# Designing a minibinder for an Aha1-like domain

The target is an Activator of Hsp90 ATPase homologue 1/2-like C-terminal domain-containing protein from an unclassified Limnohabitans.

Target sequence: MATHPKSNVIAINRIYDAPLQAVWEAWATPEQISQWWGPRGFTLTVHDRDLRSGGHWHYTMHGPDGTDYENTTQYLDVVPMERLVYDHGGHKDRPPLFRVTVQFNELQGLTEMTMEMAFASAEIAHEMKGHIRQAGGETTWDRLGEFLVKKTTGQDIF

Its site combines a helix spanning Glu123 to Ala135, nonpolar strand residues such as Tyr69, Leu97 and Met117, and loops bearing Pro39, Phe42, Asp65 and Arg94.

The starting binder has 64 residues and three helices: MSKEEEEIILKALREFREEIEKKGAKDAEEYFKIFARVAGKLDGEDASWFFQLAAFFFYSRARR

The predicted pose of the binder on its target:
Amino acid sequence: MATHPKSNVIAINRIYDAPLQAVWEAWATPEQISQWWGPRGFTLTVHDRDLRSGGHWHYTMHGPDGTDYENTTQYLDVVPMERLVYDHGGHKDRPPLFRVTVQFNELQGLTEMTMEMAFASAEIAHEMKGHIRQAGGETTWDRLGEFLVKKTTGQDIF
Amino acid sequence: MSKEEEEIILKALREFREEIEKKGAKDAEEYFKIFARVAGKLDGEDASWFFQLAAFFFYSRARR
Repeated sequence: MATHPKSNVIAINRIYDAPLQAVWEAWATPEQISQWWGPRGFTLTVHDRDLRSGGHWHYTMHGPDGTDYENTTQYLDVVPMERLVYDHGGHKDRPPLFRVTVQFNELQGLTEMTMEMAFASAEIAHEMKGHIRQAGGETTWDRLGEFLVKKTTGQDIF
Repeated sequence: MSKEEEEIILKALREFREEIEKKGAKDAEEYFKIFARVAGKLDGEDASWFFQLAAFFFYSRARR
């Protein structure tokens, strides 16, 4: 007798060597999230951000070749230092592509970040799982880790 | 999401994966070149939409 896991959901867990507040600030502070959000080699222009339940985040990512990619994230639930729920990938007449639930927990001076990504279909989730394996990880979450190392170990001498 | 919309995304995702498997990508620049080729076959709205799926999983620190 076989059971199937949630077929449209990808779950990711990360442990960051940073205090919970530092990890939350990395998400919540516009100047910080701009340093790690998205693929390597891209830059970000924020048009509007309202980080609250029912808010949104409208931005353009600028590719290394000059191509622009626009997104409007819909924030469904924003609980500081605890949880974010948002719909990602929507733009004009295109619907959001997946819903992300992010939870933050303090674990003995470290931060556990758990993420569930719920895709529109099991087939999309299957393809995305293959892409994550090919890429050798999750680029944006690796970039967050690198940012947190720089933030928490790059102290001013003065 | 409609079935037609899903087919747009799935076709792009599959082509992108197949191109990466065929050509390989040793760094983020090569990964982006392959993405841009696949996305370049789409209308601009669909290219931007496909980017939102692919963006967070471009070449990571990729440790073998």

All structures and binding effects described here are computed predictions, not measurements. Each round makes substitutions in the parent sequence, the best binder so far.

## 1. What does Glu6→Phe + Phe35→Trp do?

Result: The variant is predicted to bind far worse, and its placement is uncertain. In the parent sequence, Glu6 hydrogen-bonds to target Ser121 and Phe35 rests against target Tyr69. Phenylalanine cannot make that bond, and tryptophan may be too bulky.

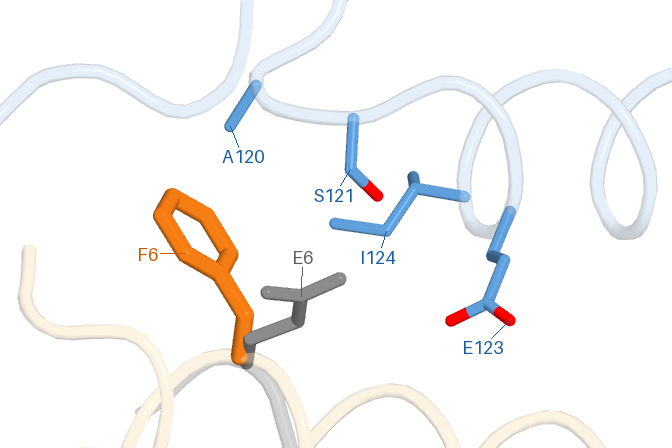
Glu6→Phe near target Ser121, Glu123 and Ile124, with the old side chain gray, the new one orange and target residues blue. In every panel, a dashed line is a polar contact in that particular model; the text goes by what most predictions agree on, which may be fewer bonds.

## 2. How does Leu13→Ser + Arg14→Asn + Ala55→Leu + Phe58→Tyr fare?

Result: It ranks far worse, with no reliable binding geometry. Helix 1 gives up the leucine touching target Met128 and an arginine paired with target Glu127. The larger side chains at 55 and 58 may also crowd target Pro39.

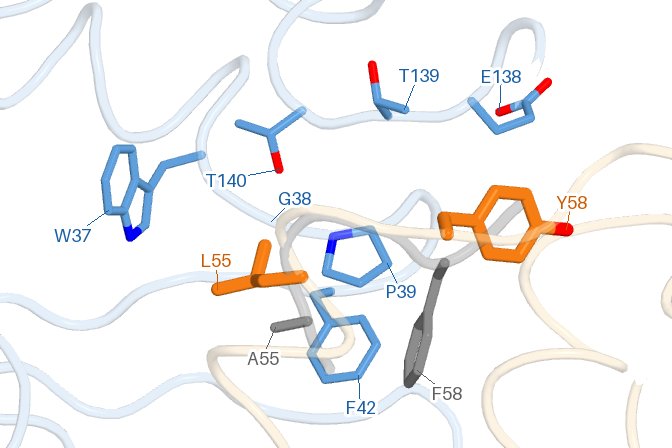
Phe58→Tyr and Ala55→Leu near target Pro39 and Phe42.

## 3. What follows from Leu10→Lys + Arg17→Val?

Result: A much weaker binder is expected, and no dependable complex emerges. Lysine puts a charge where Leu10 meets target Ile124, while valine cannot replace Arg17's salt bridge to target Glu127. Either could be responsible.

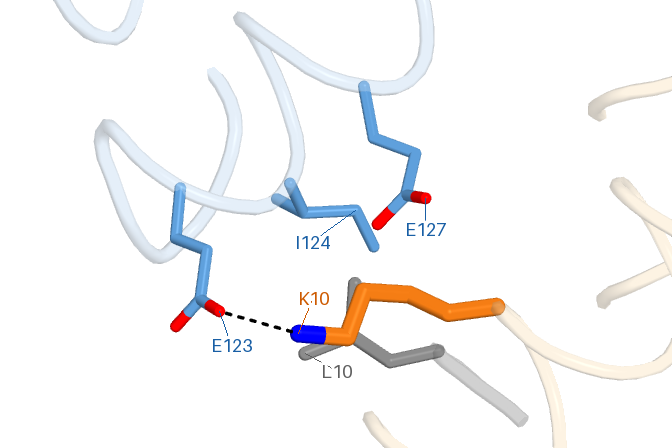
Leu10→Lys near target Glu123, Ile124 and Glu127.

## 4. What about Phe32→Val + Ala47→Val?

Result: This pair scores far below the parent sequence and cannot be placed with confidence. Phe32, in helix 2, covers target Phe42, Pro64 and Asp65, probably beyond valine's reach. Ala47 only grazes target Tyr69, though a branched side chain could disturb helix 3.

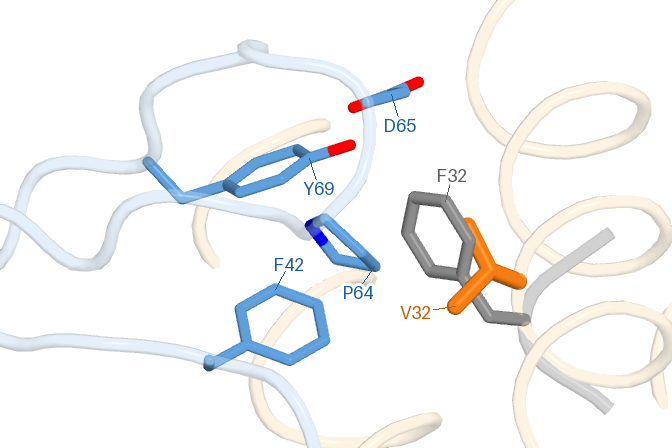
Phe32→Val, overlaid on the parent's pose, near target Phe42, Pro64, Asp65 and Tyr69.

## 5. How does Glu6→Tyr + Ile9→Leu + Phe16→Tyr + Arg61→Ile compare?

Result: It ranks worse. Tyr6 keeps the hydrogen bond to target Ser121, Leu9 and Tyr16 keep their predecessors' partners, and Ile61 reaches target Ala135. However, the binder shifts, losing contacts with target Pro64 and Gln134 while gaining others. The new side chains' contacts do not explain the decline.

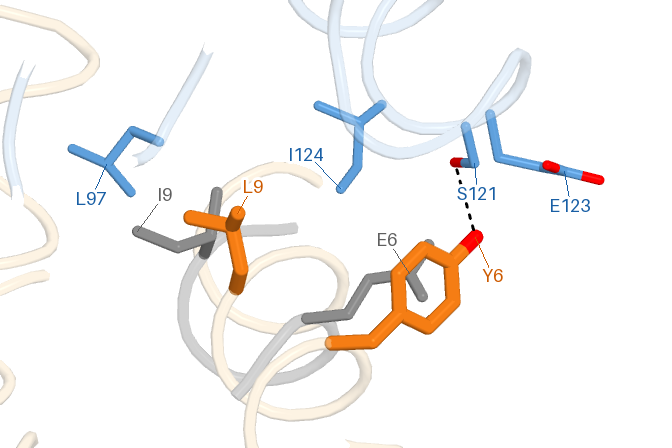
Glu6→Tyr and Ile9→Leu near target Leu97, Ser121 and Ile124.

## 6. What happens with Leu13→Val + Arg17→Glu?

Result: Predicted binding is far worse, and the pose is unresolved. Valine shortens the side chain lying against target Glu127 and Met128. Glutamate replaces Arg17's attraction to that same Glu127 with likely repulsion.

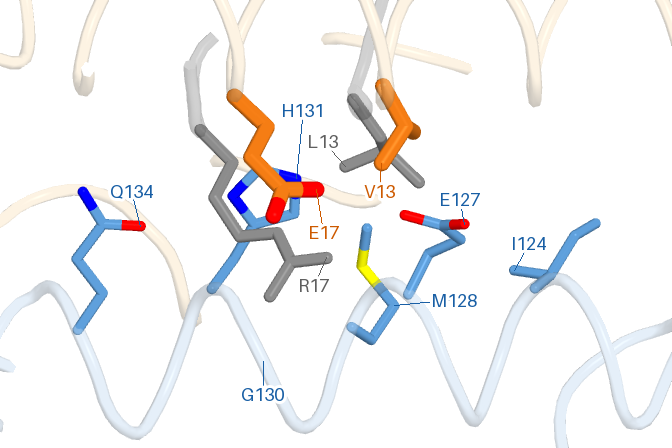
Leu13→Val and Arg17→Glu near target Glu127, Met128 and His131.

## 7. Where does Met1→Val + Leu13→Ile + Phe58→Tyr + Ser60→Lys rank?

Result: It ranks far worse than the parent sequence. Each position sheds something: Val1 loses target Ala120, Ile13 the backbone hydrogen bond with target His131, and Tyr58 target Phe42. Lys60 lacks serine's hydrogen bonds to target Ala135 and Asp142. These losses may add up.

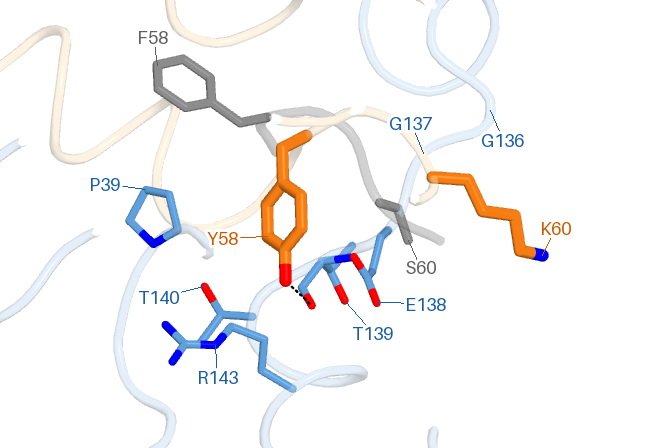
Phe58→Tyr and Ser60→Lys near target Pro39, Gly136 and Glu138.

## 8. What does Leu10→Ala + Glu21→Gln + Phe57→Tyr + Arg61→Ala do?

Result: The design scores far below its parent, without a trustworthy pose. Alanine trims Leu10's contact with target Ile124, and tyrosine brings a hydroxyl toward target Met117, Met128 and Ile132, a greasy patch that may suit it poorly. Glu21 hydrogen-bonds to target Gln134, as glutamine also could, and Arg61 is peripheral.

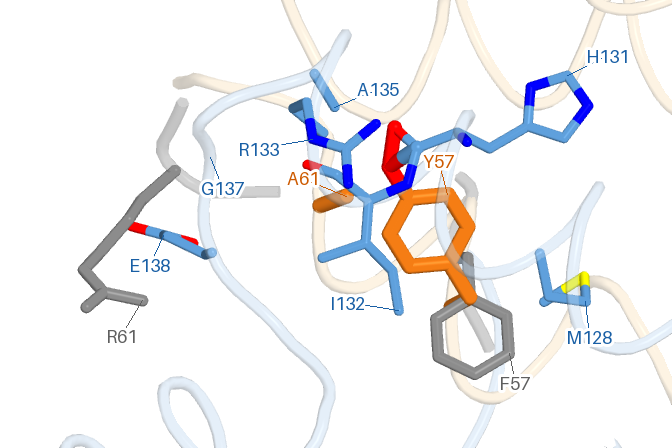
Phe57→Tyr and Arg61→Ala near target Met128, Ile132 and Glu138.

## 9. How does Ile20→Leu + Ala28→Lys + Phe35→Ile + Glu45→Asp fare?

Result: It is expected to be a far weaker binder. Leu20 loses target Gln134, Ile35 loses target Tyr69, and Lys28 finds no lasting partner. Asp45 leaves a negative charge beside target Asp93, as before. Phe58 gains contacts elsewhere, apparently too little to compensate.

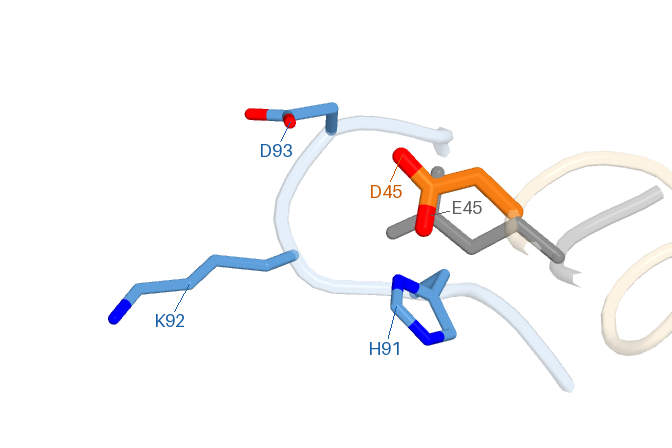
Glu45→Asp near target His91, Lys92 and Asp93.

## 10. What follows from Arg14→Glu + Phe16→Gly + Gln52→Arg + Leu53→Asn?

Result: The variant ranks far worse and has no convincing placement. Glu14 reverses the charge facing target Glu127, and Gly16 removes the ring against target His131. In helix 3, arginine replaces Gln52, which hydrogen-bonds to target Glu70 and His88, and polar asparagine replaces Leu53 against target Leu97, Phe98 and Phe119. Any of these could be costly.

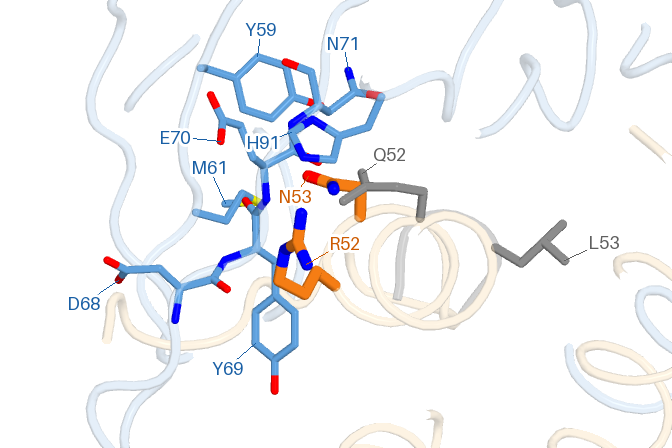
Gln52→Arg and Leu53→Asn, overlaid on the parent's pose, near target Tyr69, Glu70 and Asn71.

## 11. What about Glu5→Arg + Glu45→Gln?

Result: This design is predicted to bind much worse, its position left in doubt. Glutamine removes a like charge near target Asp93, but arginine turns Glu5's salt bridge with target Arg94 into probable repulsion. That loop may prefer acidic partners.

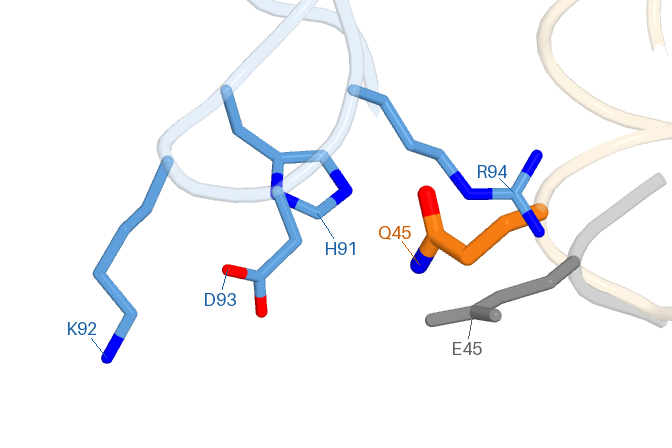
Glu45→Gln near target His91, Lys92, Asp93 and Arg94.

## 12. What happens with Leu10→Tyr + Leu13→Tyr?

Result: The pair scores far below the parent sequence, and the complex is poorly defined. Both leucines lie against the target helix, at Ile124 and Met128 respectively. Aromatic rings may not fit between the helices.

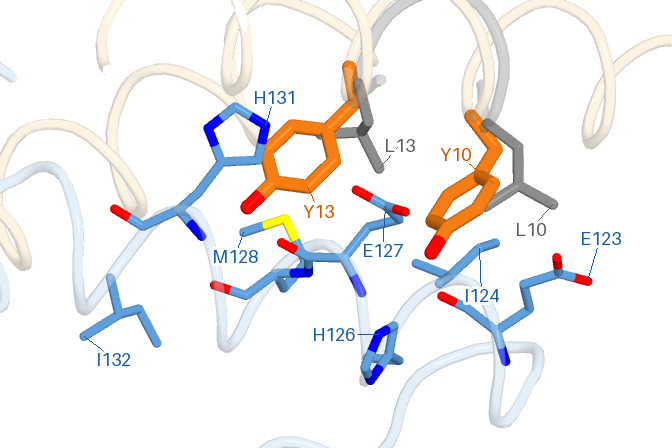
Leu13→Tyr and Leu10→Tyr, overlaid on the parent's pose, near target Ile124, Glu127 and Met128.

## 13. What does Tyr59→Asn + Arg63→Asp do?

Result: The variant is predicted to bind better and becomes the parent sequence. In the binder's tail, Tyr59 makes a backbone hydrogen bond with target Thr139; Asn59 instead touches target Pro39 and hydrogen-bonds to the backbone of target Arg40. Neither residue at 63 holds a steady contact in this comparison, though a less positive tail may suit nearby Arg40. The two effects cannot be separated.

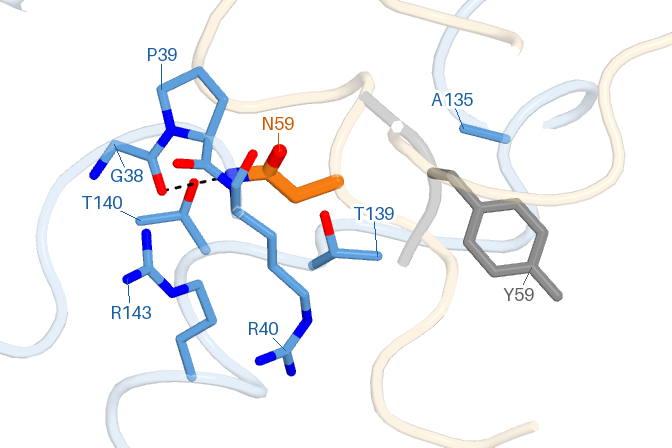
Tyr59→Asn near target Pro39, Arg40 and Thr139.

## 14. How does Phe32→Tyr + Ser48→Asn + Trp49→Asp + Ala55→Ser fare?

Result: A stronger binder is expected, and all four substitutions are carried forward. Tyr32 keeps the ring's packing and adds hydrogen bonds to target Asp65 and Tyr69. Asn48 retains the bond to target Glu70's backbone and adds one to target His91. Asp49 trades tryptophan's packing on target Arg94 and Pro95 for a salt bridge with Arg94, while Ser55 stays against target Pro39. The new polar pairings plausibly help, but none is tested alone.

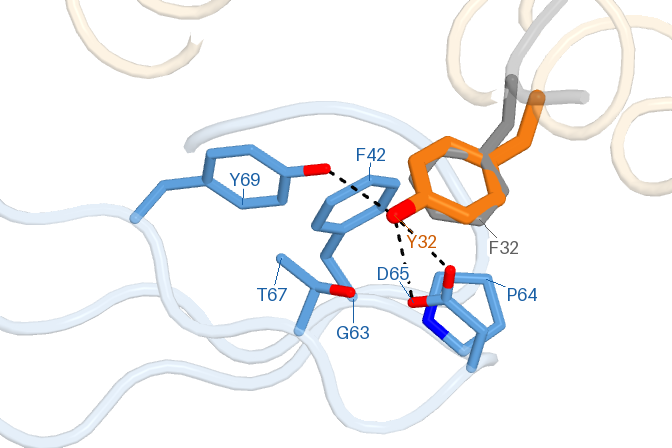
Phe32→Tyr near target Phe42, Pro64, Asp65 and Tyr69.

## 15. What follows from Glu5→Pro + Asp46→Glu + Phe56→Trp + Phe57→Tyr?

Result: It ranks far worse than the new parent sequence. The binder shifts, and none of the new residues keeps a lasting contact. Positions 5 and 46 lose their salt bridges to target Arg94, position 56 leaves target Trp37 and Trp141, and position 57 leaves target Met117 and Ile132. The larger rings may not fit, and proline may distort helix 1.

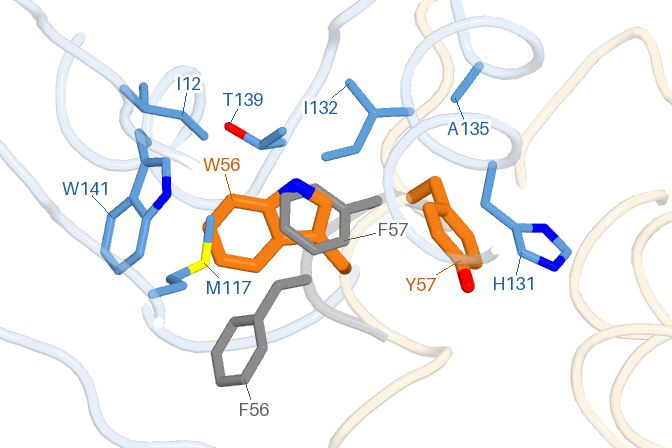
Phe56→Trp and Phe57→Tyr near target Met117, Ile132 and Trp141.

## 16. How does Ser55→Ile + Phe56→Leu + Arg61→Asn + Asp63→Ser compare?

Result: It ranks about the same, so the parent sequence stays. Leu56 gives up target Trp37 and Trp141 but keeps His88 and gains Met61. Ile55 only brushes target Pro39, Asn61 loses target Glu138, and Ser63 drops the salt bridge that Asp63 now makes with target Arg40. Those contacts may be dispensable, or the effects may cancel.

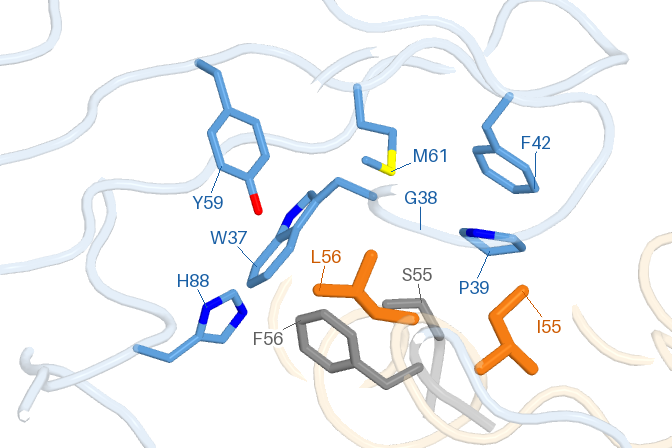
Phe56→Leu and Ser55→Ile near target Trp37, Pro39, Met61 and His88.

## 17. What about Arg14→Lys + Asn48→Tyr + Leu53→Gln + Ser55→Ala?

Result: The design is expected to be a much weaker binder, with no credible pose. Lys14 keeps the charge facing target Glu127, and Ala55 restores the starting residue. Likelier causes are the bulky ring replacing Asn48 beside target His91 and the polar amide replacing Leu53 against target Phe98.

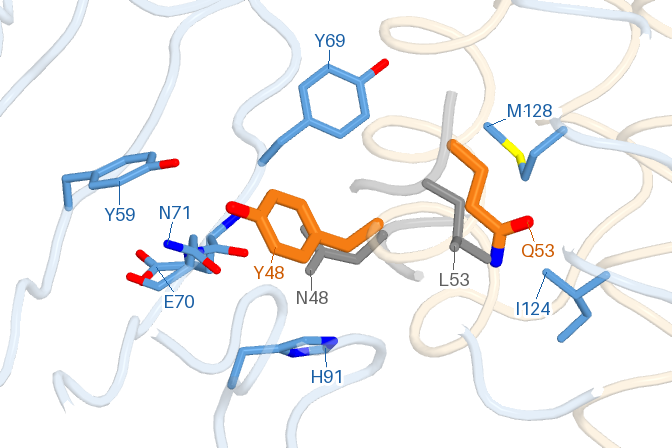
Asn48→Tyr and Leu53→Gln, overlaid on the parent's pose, near target Tyr69, His91 and Met128.

## 18. What happens with Leu13→Met + Glu21→Asp?

Result: It scores below the parent sequence. Met13 keeps leucine's contacts with target Glu127, Met128 and His131, and Asp21 hydrogen-bonds to target Gln134, which Glu21 now only skims. The contacts do not account for the drop; methionine's flexibility or aspartate's poorer helix formation might.

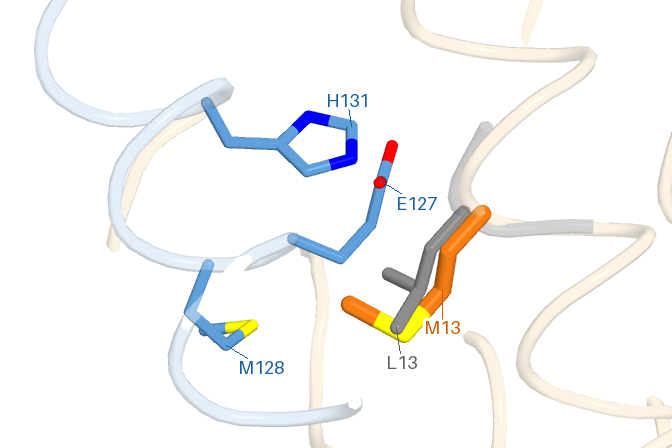
Leu13→Met near target Glu127, Met128 and His131.

## 19. What does Tyr32→Trp + Arg61→Gly do?

Result: Predicted binding is far worse. Trp32 touches target Pro39 and Phe42 but loses Pro64 and the hydrogen bonds to Asp65 and Tyr69. Gly61 has little contact with target Glu138, and Asn48 lets go of target His91. Since round 16 tolerates another change at 61, tryptophan is the likelier cause.

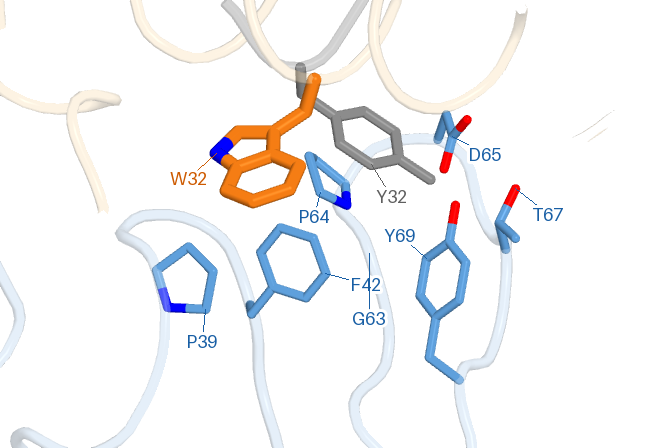
Tyr32→Trp near target Pro39, Phe42, Asp65 and Tyr69.

## What does this target want from a binder?

The best design comes from round 14. It carries Phe32→Tyr + Ser48→Asn + Trp49→Asp + Ala55→Ser + Tyr59→Asn + Arg63→Asp and is predicted to bind far better than the start, with a confidently modelled interface.

Final sequence: MSKEEEEIILKALREFREEIEKKGAKDAEEYYKIFARVAGKLDGEDANDFFQLASFFFNSRADR

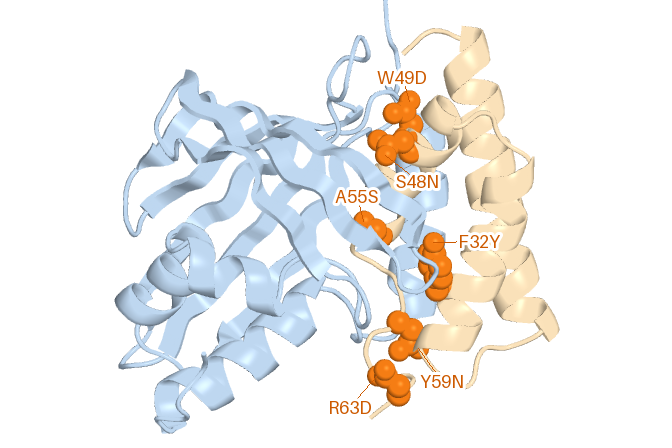
The final complex, with the target pale blue, the binder pale orange and side chains that differ from the start as orange spheres.

Because substitutions come in groups, preferences at individual positions are inferences. The predictions favor a nonpolar center: binder Phe51 and Phe58 against target Pro39 and Phe42, Leu53 against target Leu97, Phe98 and Phe119, and Phe57 against target Met117 and Ile132. Position 56 appears to accept phenylalanine or leucine. Along the target helix, they favor leucines at binder 10 and 13, with arginines at 14 and 17 facing target Glu127.

Around that center they favor matched polar groups: Tyr32 for target Asp65 and Tyr69, Asn48 and Gln52 for target Glu70's backbone and the neighboring histidines, and acids at binder 5, 46 and 49 for target Arg94. The tail seems more forgiving at 61 and 63.

The predictions argue against reversing the charges facing target Glu127 or Arg94, placing polar side chains at binder 53 or 57, replacing Leu10 or Leu13, and using valine or tryptophan at 32.